User: What chemical problem does this site pose for a binder?

Advisor: The target, a deazaflavin-dependent oxidoreductase of the nitroreductase family from Amycolatopsis, presents an acidic helix beside a largely nonpolar loop. A binder must cover the greasy surface without stranding nearby charges. Every structure and binding effect here comes from prediction, not measurement.

User: These are the sequences, the binder being a nanobody, each numbered sequentially along its chain.

Target: MIFLTTTGARTGKKHRVTLGALDIDGRLVVVASAMGSPKHPAWYHNLRHNPLVTVETEAETFEAEAVLPPDRDELFAAVVEREPGFADYQARTTRVLPVVELRRLDG

Starting binder: QVQLQESGGGLVQAGGSLRLSCAVSGITVSTALMYWYRQAPGKQRELVAIIASSGRIIYADSAKGRFTISRDNTKNTVYLQMDNLKPEDTAVYYCNATKNYEPYWGQGTQVTVSS

Computed backbone of the complex, before any changes:
Amino acid sequence: MIFLTTTGARTGKKHRVTLGALDIDGRLVVVASAMGSPKHPAWYHNLRHNPLVTVETEAETFEAEAVLPPDRDELFAAVVEREPGFADYQARTTRVLPVVELRRLDG
Amino acid sequence: QVQLQESGGGLVQAGGSLRLSCAVSGITVSTALMYWYRQAPGKQRELVAIIASSGRIIYADSAKGRFTISRDNTKNTVYLQMDNLKPEDTAVYYCNATKNYEPYWGQGTQVTVSS
């Protein structure tokens, strides 16, 4: 679990959410599942407008760039293999669940 | 134009087998994330199986040990072999191809398992 802070696309206000995150071969990944609801979560829309985000783990807080990787489909399969509940979320909706990679800045 | 066409559904007695096919045109199945889903009347659509471009395969718990997903790249077709069928497997089965955030759906094929 991590805390992700995004910047509101219209308001500029900070929006902090708790997310499950996975390390897939050294890549920190979150899925915009919203438990399979028909709309993308607000934090996904926010990072699409401003990809600079703050990540809080148990050990540290850091700034990151949120990106939509070109190998999204393979990453999603790896996510489902590790955490099958994401397949249930995908099945509840017709939207393709975005997979977001959080790339640490100033590494 | 991308088209997916499921076939192979029908009526079968419990304990029997069916093989579903998803013939795909307009997109190469080996480059897409391929799914089998099912939806029973009054229930939410649920995952059955995934095969990714890498060949990674994932089954839902309800399918493990009984169903096998595969693909034939020369025929651009994905299959679902369903063995030891149970009445609770009765559903419309859907093929989906997802690539570049674009989902493509087949029309579905009815599977009915009688007791």
């Amino acid at each position: 679990m991590i805390f992700l802070t995004t910047t509101g696309a219209r308001t500029g206000k900070k929006h902090r959410v708790t997310l499950g995150a996975l390390d897939i071969d050294g890549r920190l990944v979150v899925v915009a599942s919203a438990m399979g609801s028909p709309k993308h979560p607000a934090w996904y829309h926010n990072l699409r407008h401003n990809p600079l985000v703050t990540v809080e783990t148990e050990a540290e807080t850091f700034e990151a760039e949120a990106v939509l990787p070109p190998d999204r489909d393979e990453l999603f399969a790896a996510v489902v293999e590790r955490e099958p509940g994401f397949a249930d979320y995908q099945a509840r909706t017709t939207r393709v669940l975005p997979v977001v990679e959080l790339r640490r800045l100033d590494g | 134009q991308v088209q997916l066409q499921e076939s192979g559904g029908g009526l079968v007695q419990a304990g029997g087998s069916l093989r579903l096919s998803c013939a795909v045109s307009g997109i190469t199945v080996s480059t897409a994330l391929m799914y089998w889903y099912r939806q029973a009347p009054g229930k939410q659509r649920e995952l059955v199986a995934i095969i990714a471009s890498s060949g990674r395969i994932i089954y839902a718990d309800s399918a493990k040990g009984r169903f096998t997903i595969s693909r034939d790249n020369t025929k651009n077709t994905v299959y679902l072999q369903m063995d030891n069928l149970k009445p609770e497997d009765t559903a419309v089965y859907y093929c989906n191809a997802t690539k570049n955030y674009e989902p493509y759906w087949g029309q579905g094929t009815q599977v009915t398992v009688s007791s």

In the first trial, does I58->V + T98->N make the binder attach better?

Advisor: No, it is predicted to attach less well. In CDR2, the shorter V58 keeps target V80 and E81 but leaves A77 to binder I50. In CDR3, N98 still meets target V96, but binder Y101 loses its contact with R72 and its hydrogen bond to the V99 backbone. Either replacement could be responsible.

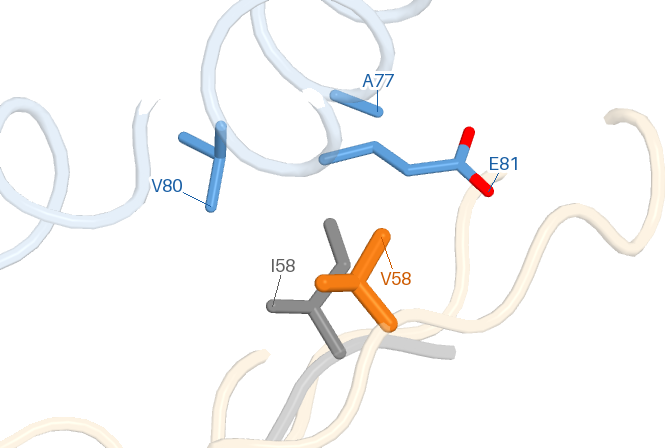
I58->V beside target A77, V80 and E81, with the old side chain gray, the new orange and the target blue. Throughout, dashed lines are the polar contacts of just the one model drawn; the text goes by what most predictions agree on, which may be fewer bonds.

User: Is binding lower or higher after A52->Y + R56->V?

Advisor: Much lower in the prediction, with no reliable pose. In CDR2, R56 forms salt bridges with target E74 and E81, which valine cannot do. A52 only grazes E74 and A77, and tyrosine may not fit there.

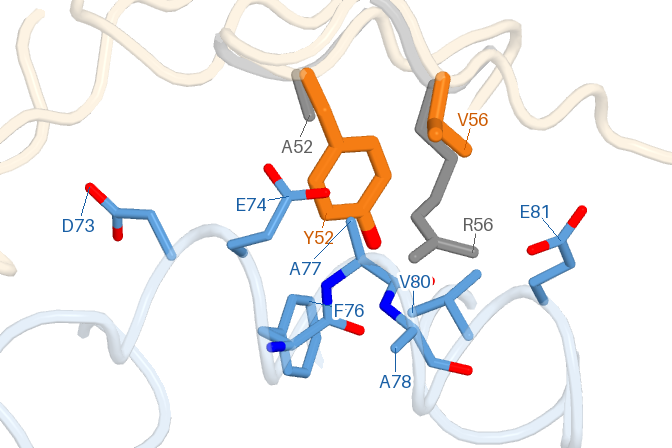
A52->Y + R56->V, overlaid on the earlier pose, near target E74, A77 and E81.

User: How does L33->T look for binding?

Advisor: Poor; predicted binding deteriorates sharply, and the placement becomes uncertain. L33 in CDR1 rests against target D73, and the smaller, more polar threonine probably cannot fill that space.

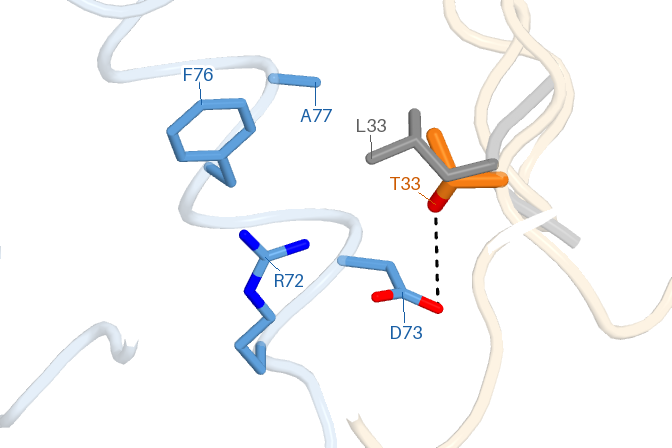
L33->T near target D73 and F76.

User: What happens to affinity with L33->Y + Y35->H?

Advisor: Predicted affinity falls steeply, and no trustworthy complex emerges. A ring may crowd target D73, while histidine alters a CDR1 position that only brushes F76 and Q90. Their effects cannot be separated.

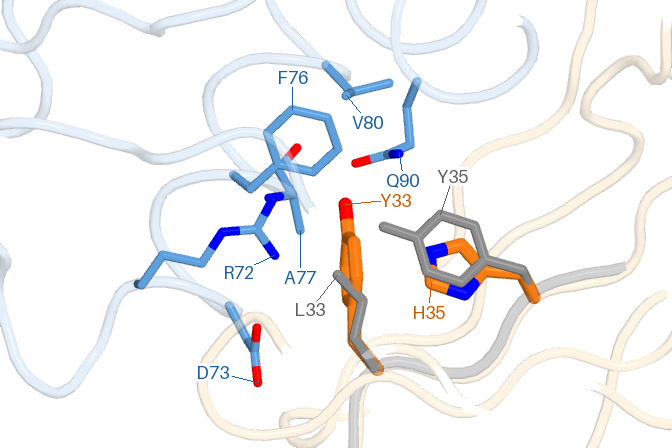
L33->Y + Y35->H, overlaid on the earlier pose, near target D73, F76 and Q90.

User: Does T98->S sacrifice binding strength?

Advisor: Yes, a great deal of predicted strength. Serine gains hydrogen bonds to target R72 and D73, but both it and binder Y101 come away from V96. Threonine's methyl group apparently supports packing that matters more than those bonds.

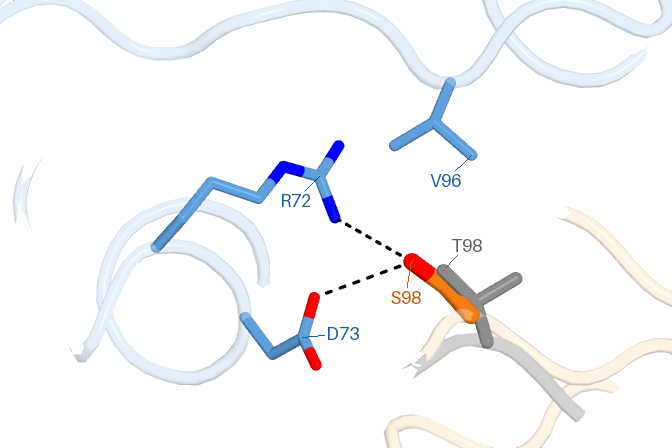
T98->S among target R72, D73 and V96.

User: Does the binder attach better after P103->Q?

Advisor: Yes, it is predicted to attach better, making this the best design so far. Like proline, this CDR3 glutamine lies against target V96, but it also hydrogen-bonds to the backbone of T93 and T94. Binder Y37 gains a bond to the A87 backbone, while Y101 loses its bond to V99. The new bonds may help, as may releasing proline's constraint.

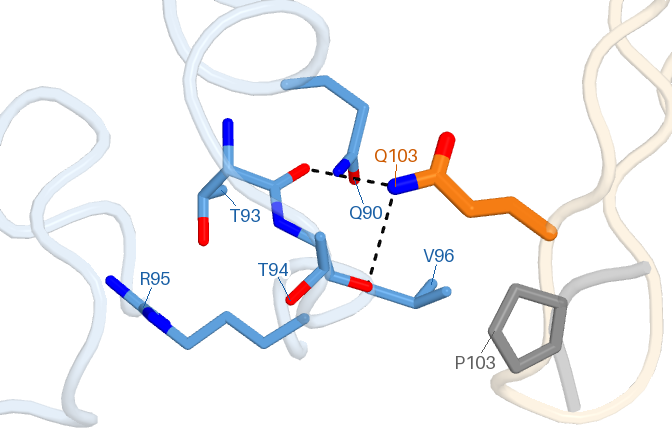
P103->Q beside target T93, T94 and V96.

User: With Q103 carried forward, is binding lower or higher after S54->G + T98->V?

Advisor: Far lower, by prediction, and the pose is unresolved. Glycine removes the CDR2 hydroxyl that bonds to target E74. Valine keeps threonine's shape, suited to V96, but lacks its hydroxyl. Either loss might matter.

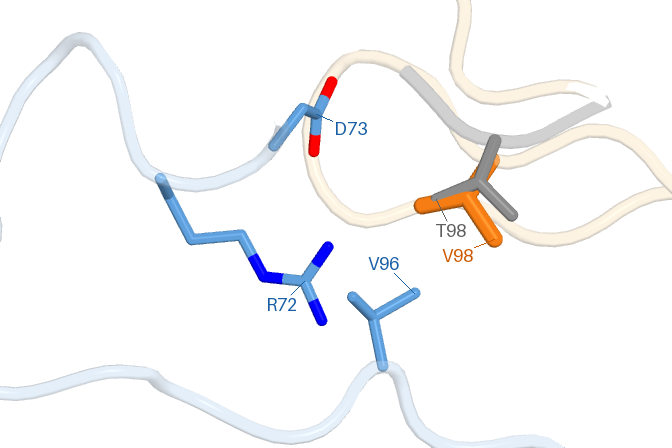
T98->V near target R72, D73 and V96.

User: How does A52->S + I58->V look?

Advisor: Promising: predicted binding improves, and this becomes the best design so far. Where alanine hardly reaches target E74, serine donates a hydrogen bond to it. V58 trades contact with A77 for V80 and keeps E81. A small hydroxyl suits a carboxylate, though neither replacement is tested alone.

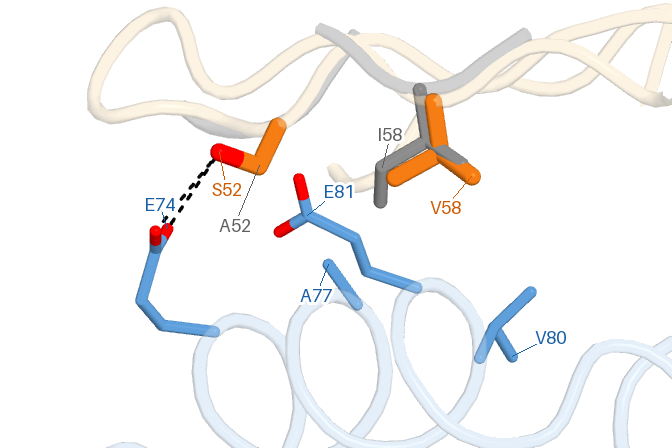
A52->S + I58->V beside target E74, A77, V80 and E81.

User: Building on S52, V58 and Q103, what happens to affinity with S53->K + Q103->A?

Advisor: Predicted affinity holds about steady, so neither is kept. In CDR2, lysine skims target E74 just as serine does. Alanine gives up the bonds to T93 and T94 and most contact with V96, while binder S54 adds a backbone bond to E74. Either the changes offset each other or glutamine's bonds are dispensable.

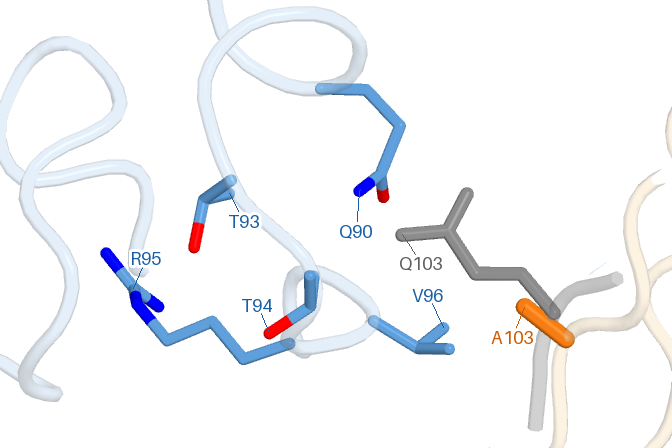
Q103->A near target T93, T94 and V96.

User: Does R56->I + T98->N sacrifice strength?

Advisor: Yes, predicted strength drops heavily. Isoleucine keeps target A77 but loses A78 and both salt bridges. N98 makes only glancing contacts, and binder Q103 also leaves V96. New hydrogen bonds from binder S53 and S54 to E74 do not make up the difference.

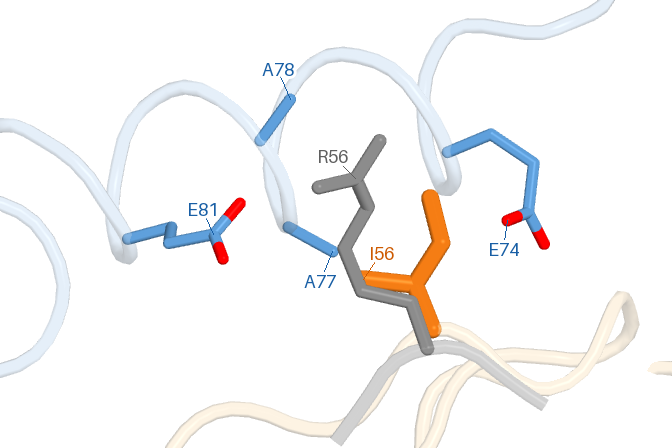
R56->I near target E74, A77, A78 and E81.

User: Does the binder attach better with L33->W?

Advisor: No, far less well in the prediction, with no dependable pose. Tryptophan is probably too bulky for leucine's place against target D73. Since threonine also fares badly, the fit here seems to demand a particular size.

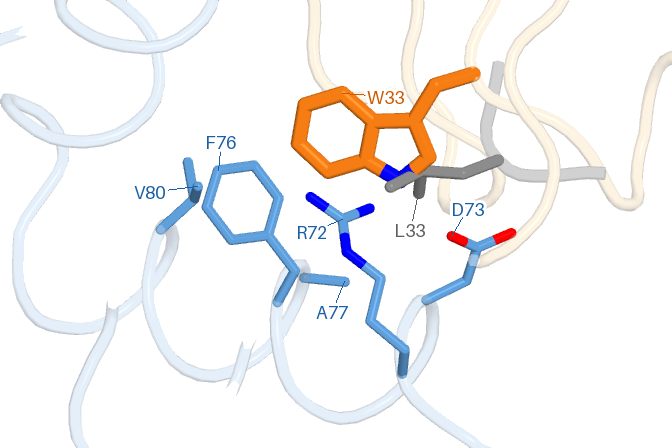
L33->W near target D73, F76 and A77.

User: Is binding lower or higher after Y35->R + I50->L?

Advisor: Predicted binding is much lower, and the binder finds no clear placement. Arginine introduces a charge near target F76, while leucine changes the branching of a CDR2 side chain resting on V80. Either could disturb the fit.

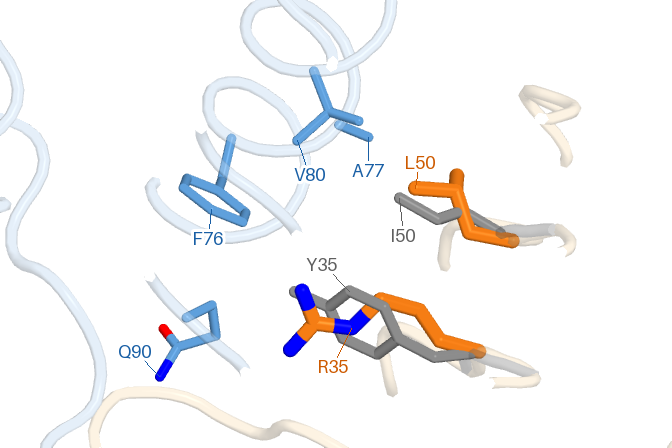
Y35->R + I50->L, overlaid on the earlier pose, near target F76, V80 and Q90.

User: How does R56->Y + T98->Y look?

Advisor: Poor; modelled binding deteriorates greatly, leaving no credible pose. Tyrosine cannot supply arginine's charge to target E74 and E81, and a ring at binder position 98 may crowd V96.

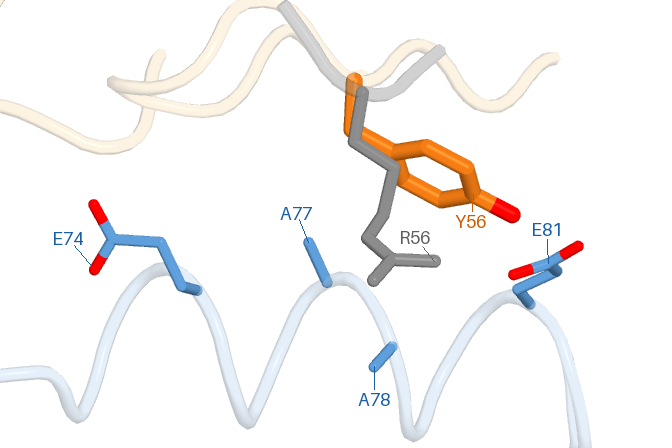
R56->Y near target E74, A77 and E81.

User: What happens to affinity with S53->K + Y101->R?

Advisor: Expected affinity falls a long way. Binder Y101 lies against target R72, V96 and P98, whereas arginine only grazes L68 and V96. The backbones of binder K53 and S54 bond to E74, but R56 loses its salt bridge there. Because K53 is tolerated in the earlier pairing, losing the ring is the likelier cause.

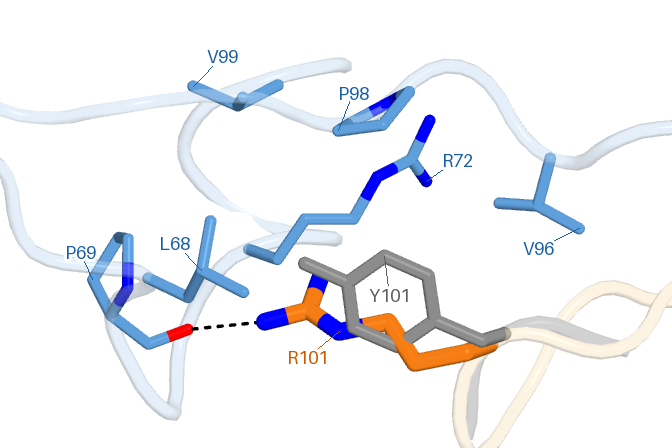
Y101->R near target L68, R72, V96 and P98.

User: Does Y101->F sacrifice strength?

Advisor: Yes, predicted strength is sacrificed. Phenylalanine keeps target V96 but loses R72 and P98. The hydroxyl may help seat the ring, although it has no predicted hydrogen bond to the target in the best design so far.

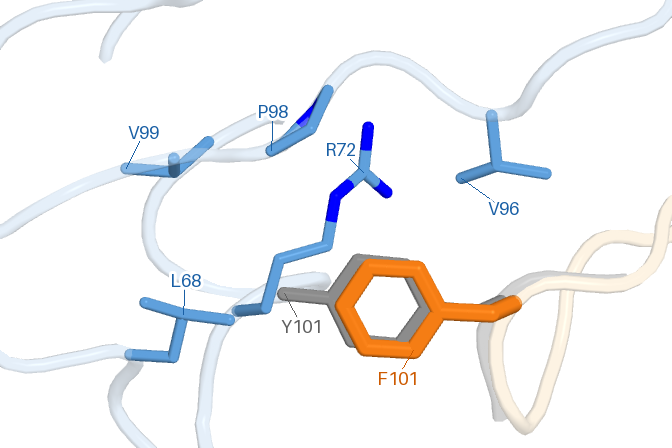
Y101->F near target R72, V96 and P98.

User: Does the binder attach better after V58->L?

Advisor: No, it is predicted to attach far less well. Leucine keeps target V80 and E81 and adds A77, and binder S53 gains a bond to E74, so the contacts do not explain the drop. This position may prefer the beta-branching shared by valine and isoleucine.

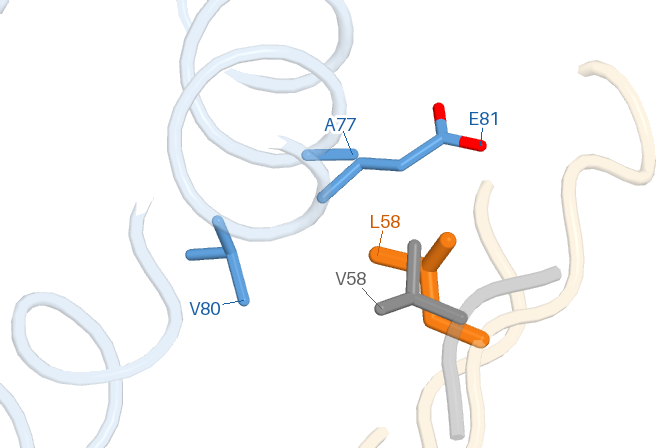
V58->L beside target A77, V80 and E81.

User: Which design is best overall?

Advisor: The one carrying A52->S + I58->V + P103->Q. It is predicted to bind far better than the start, with a confidently modelled interface.

Final binder: QVQLQESGGGLVQAGGSLRLSCAVSGITVSTALMYWYRQAPGKQRELVAIISSSGRIVYADSAKGRFTISRDNTKNTVYLQMDNLKPEDTAVYYCNATKNYEQYWGQGTQVTVSS

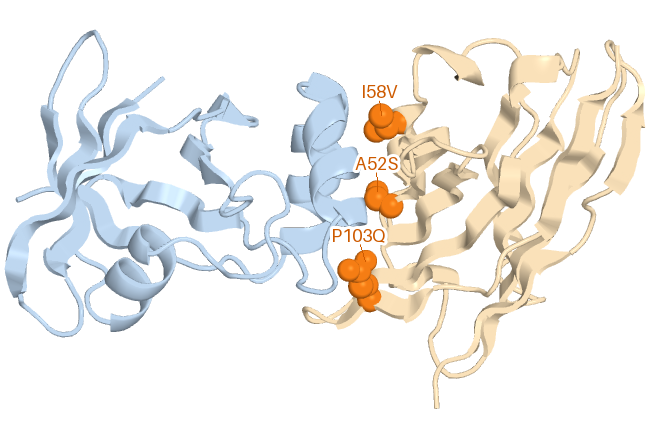
The final complex, with the target pale blue, the binder pale orange and the changed side chains as orange spheres.

User: What does this target want from a binder?

Advisor: Along the acidic helix, the predictions favor arginine at binder position 56, bridging target E74 and E81, and small hydrogen-bond donors at 52 and 54 for E74, though these positions are only changed in pairs. They also favor closely fitted aliphatic side chains: leucine at 33 against D73, with I50 and a beta-branched residue at 58 over V80.

Around target V96, they favor threonine at binder position 98, tyrosine at 101 and glutamine over proline at 103, where alanine may also serve. Framework residues Y37, R45 and L47 complete the interface over target A87 and A91.

They argue against resizing L33, placing leucine at 58, removing the charge at 56, or trading packing on target V96 for extra hydrogen bonds.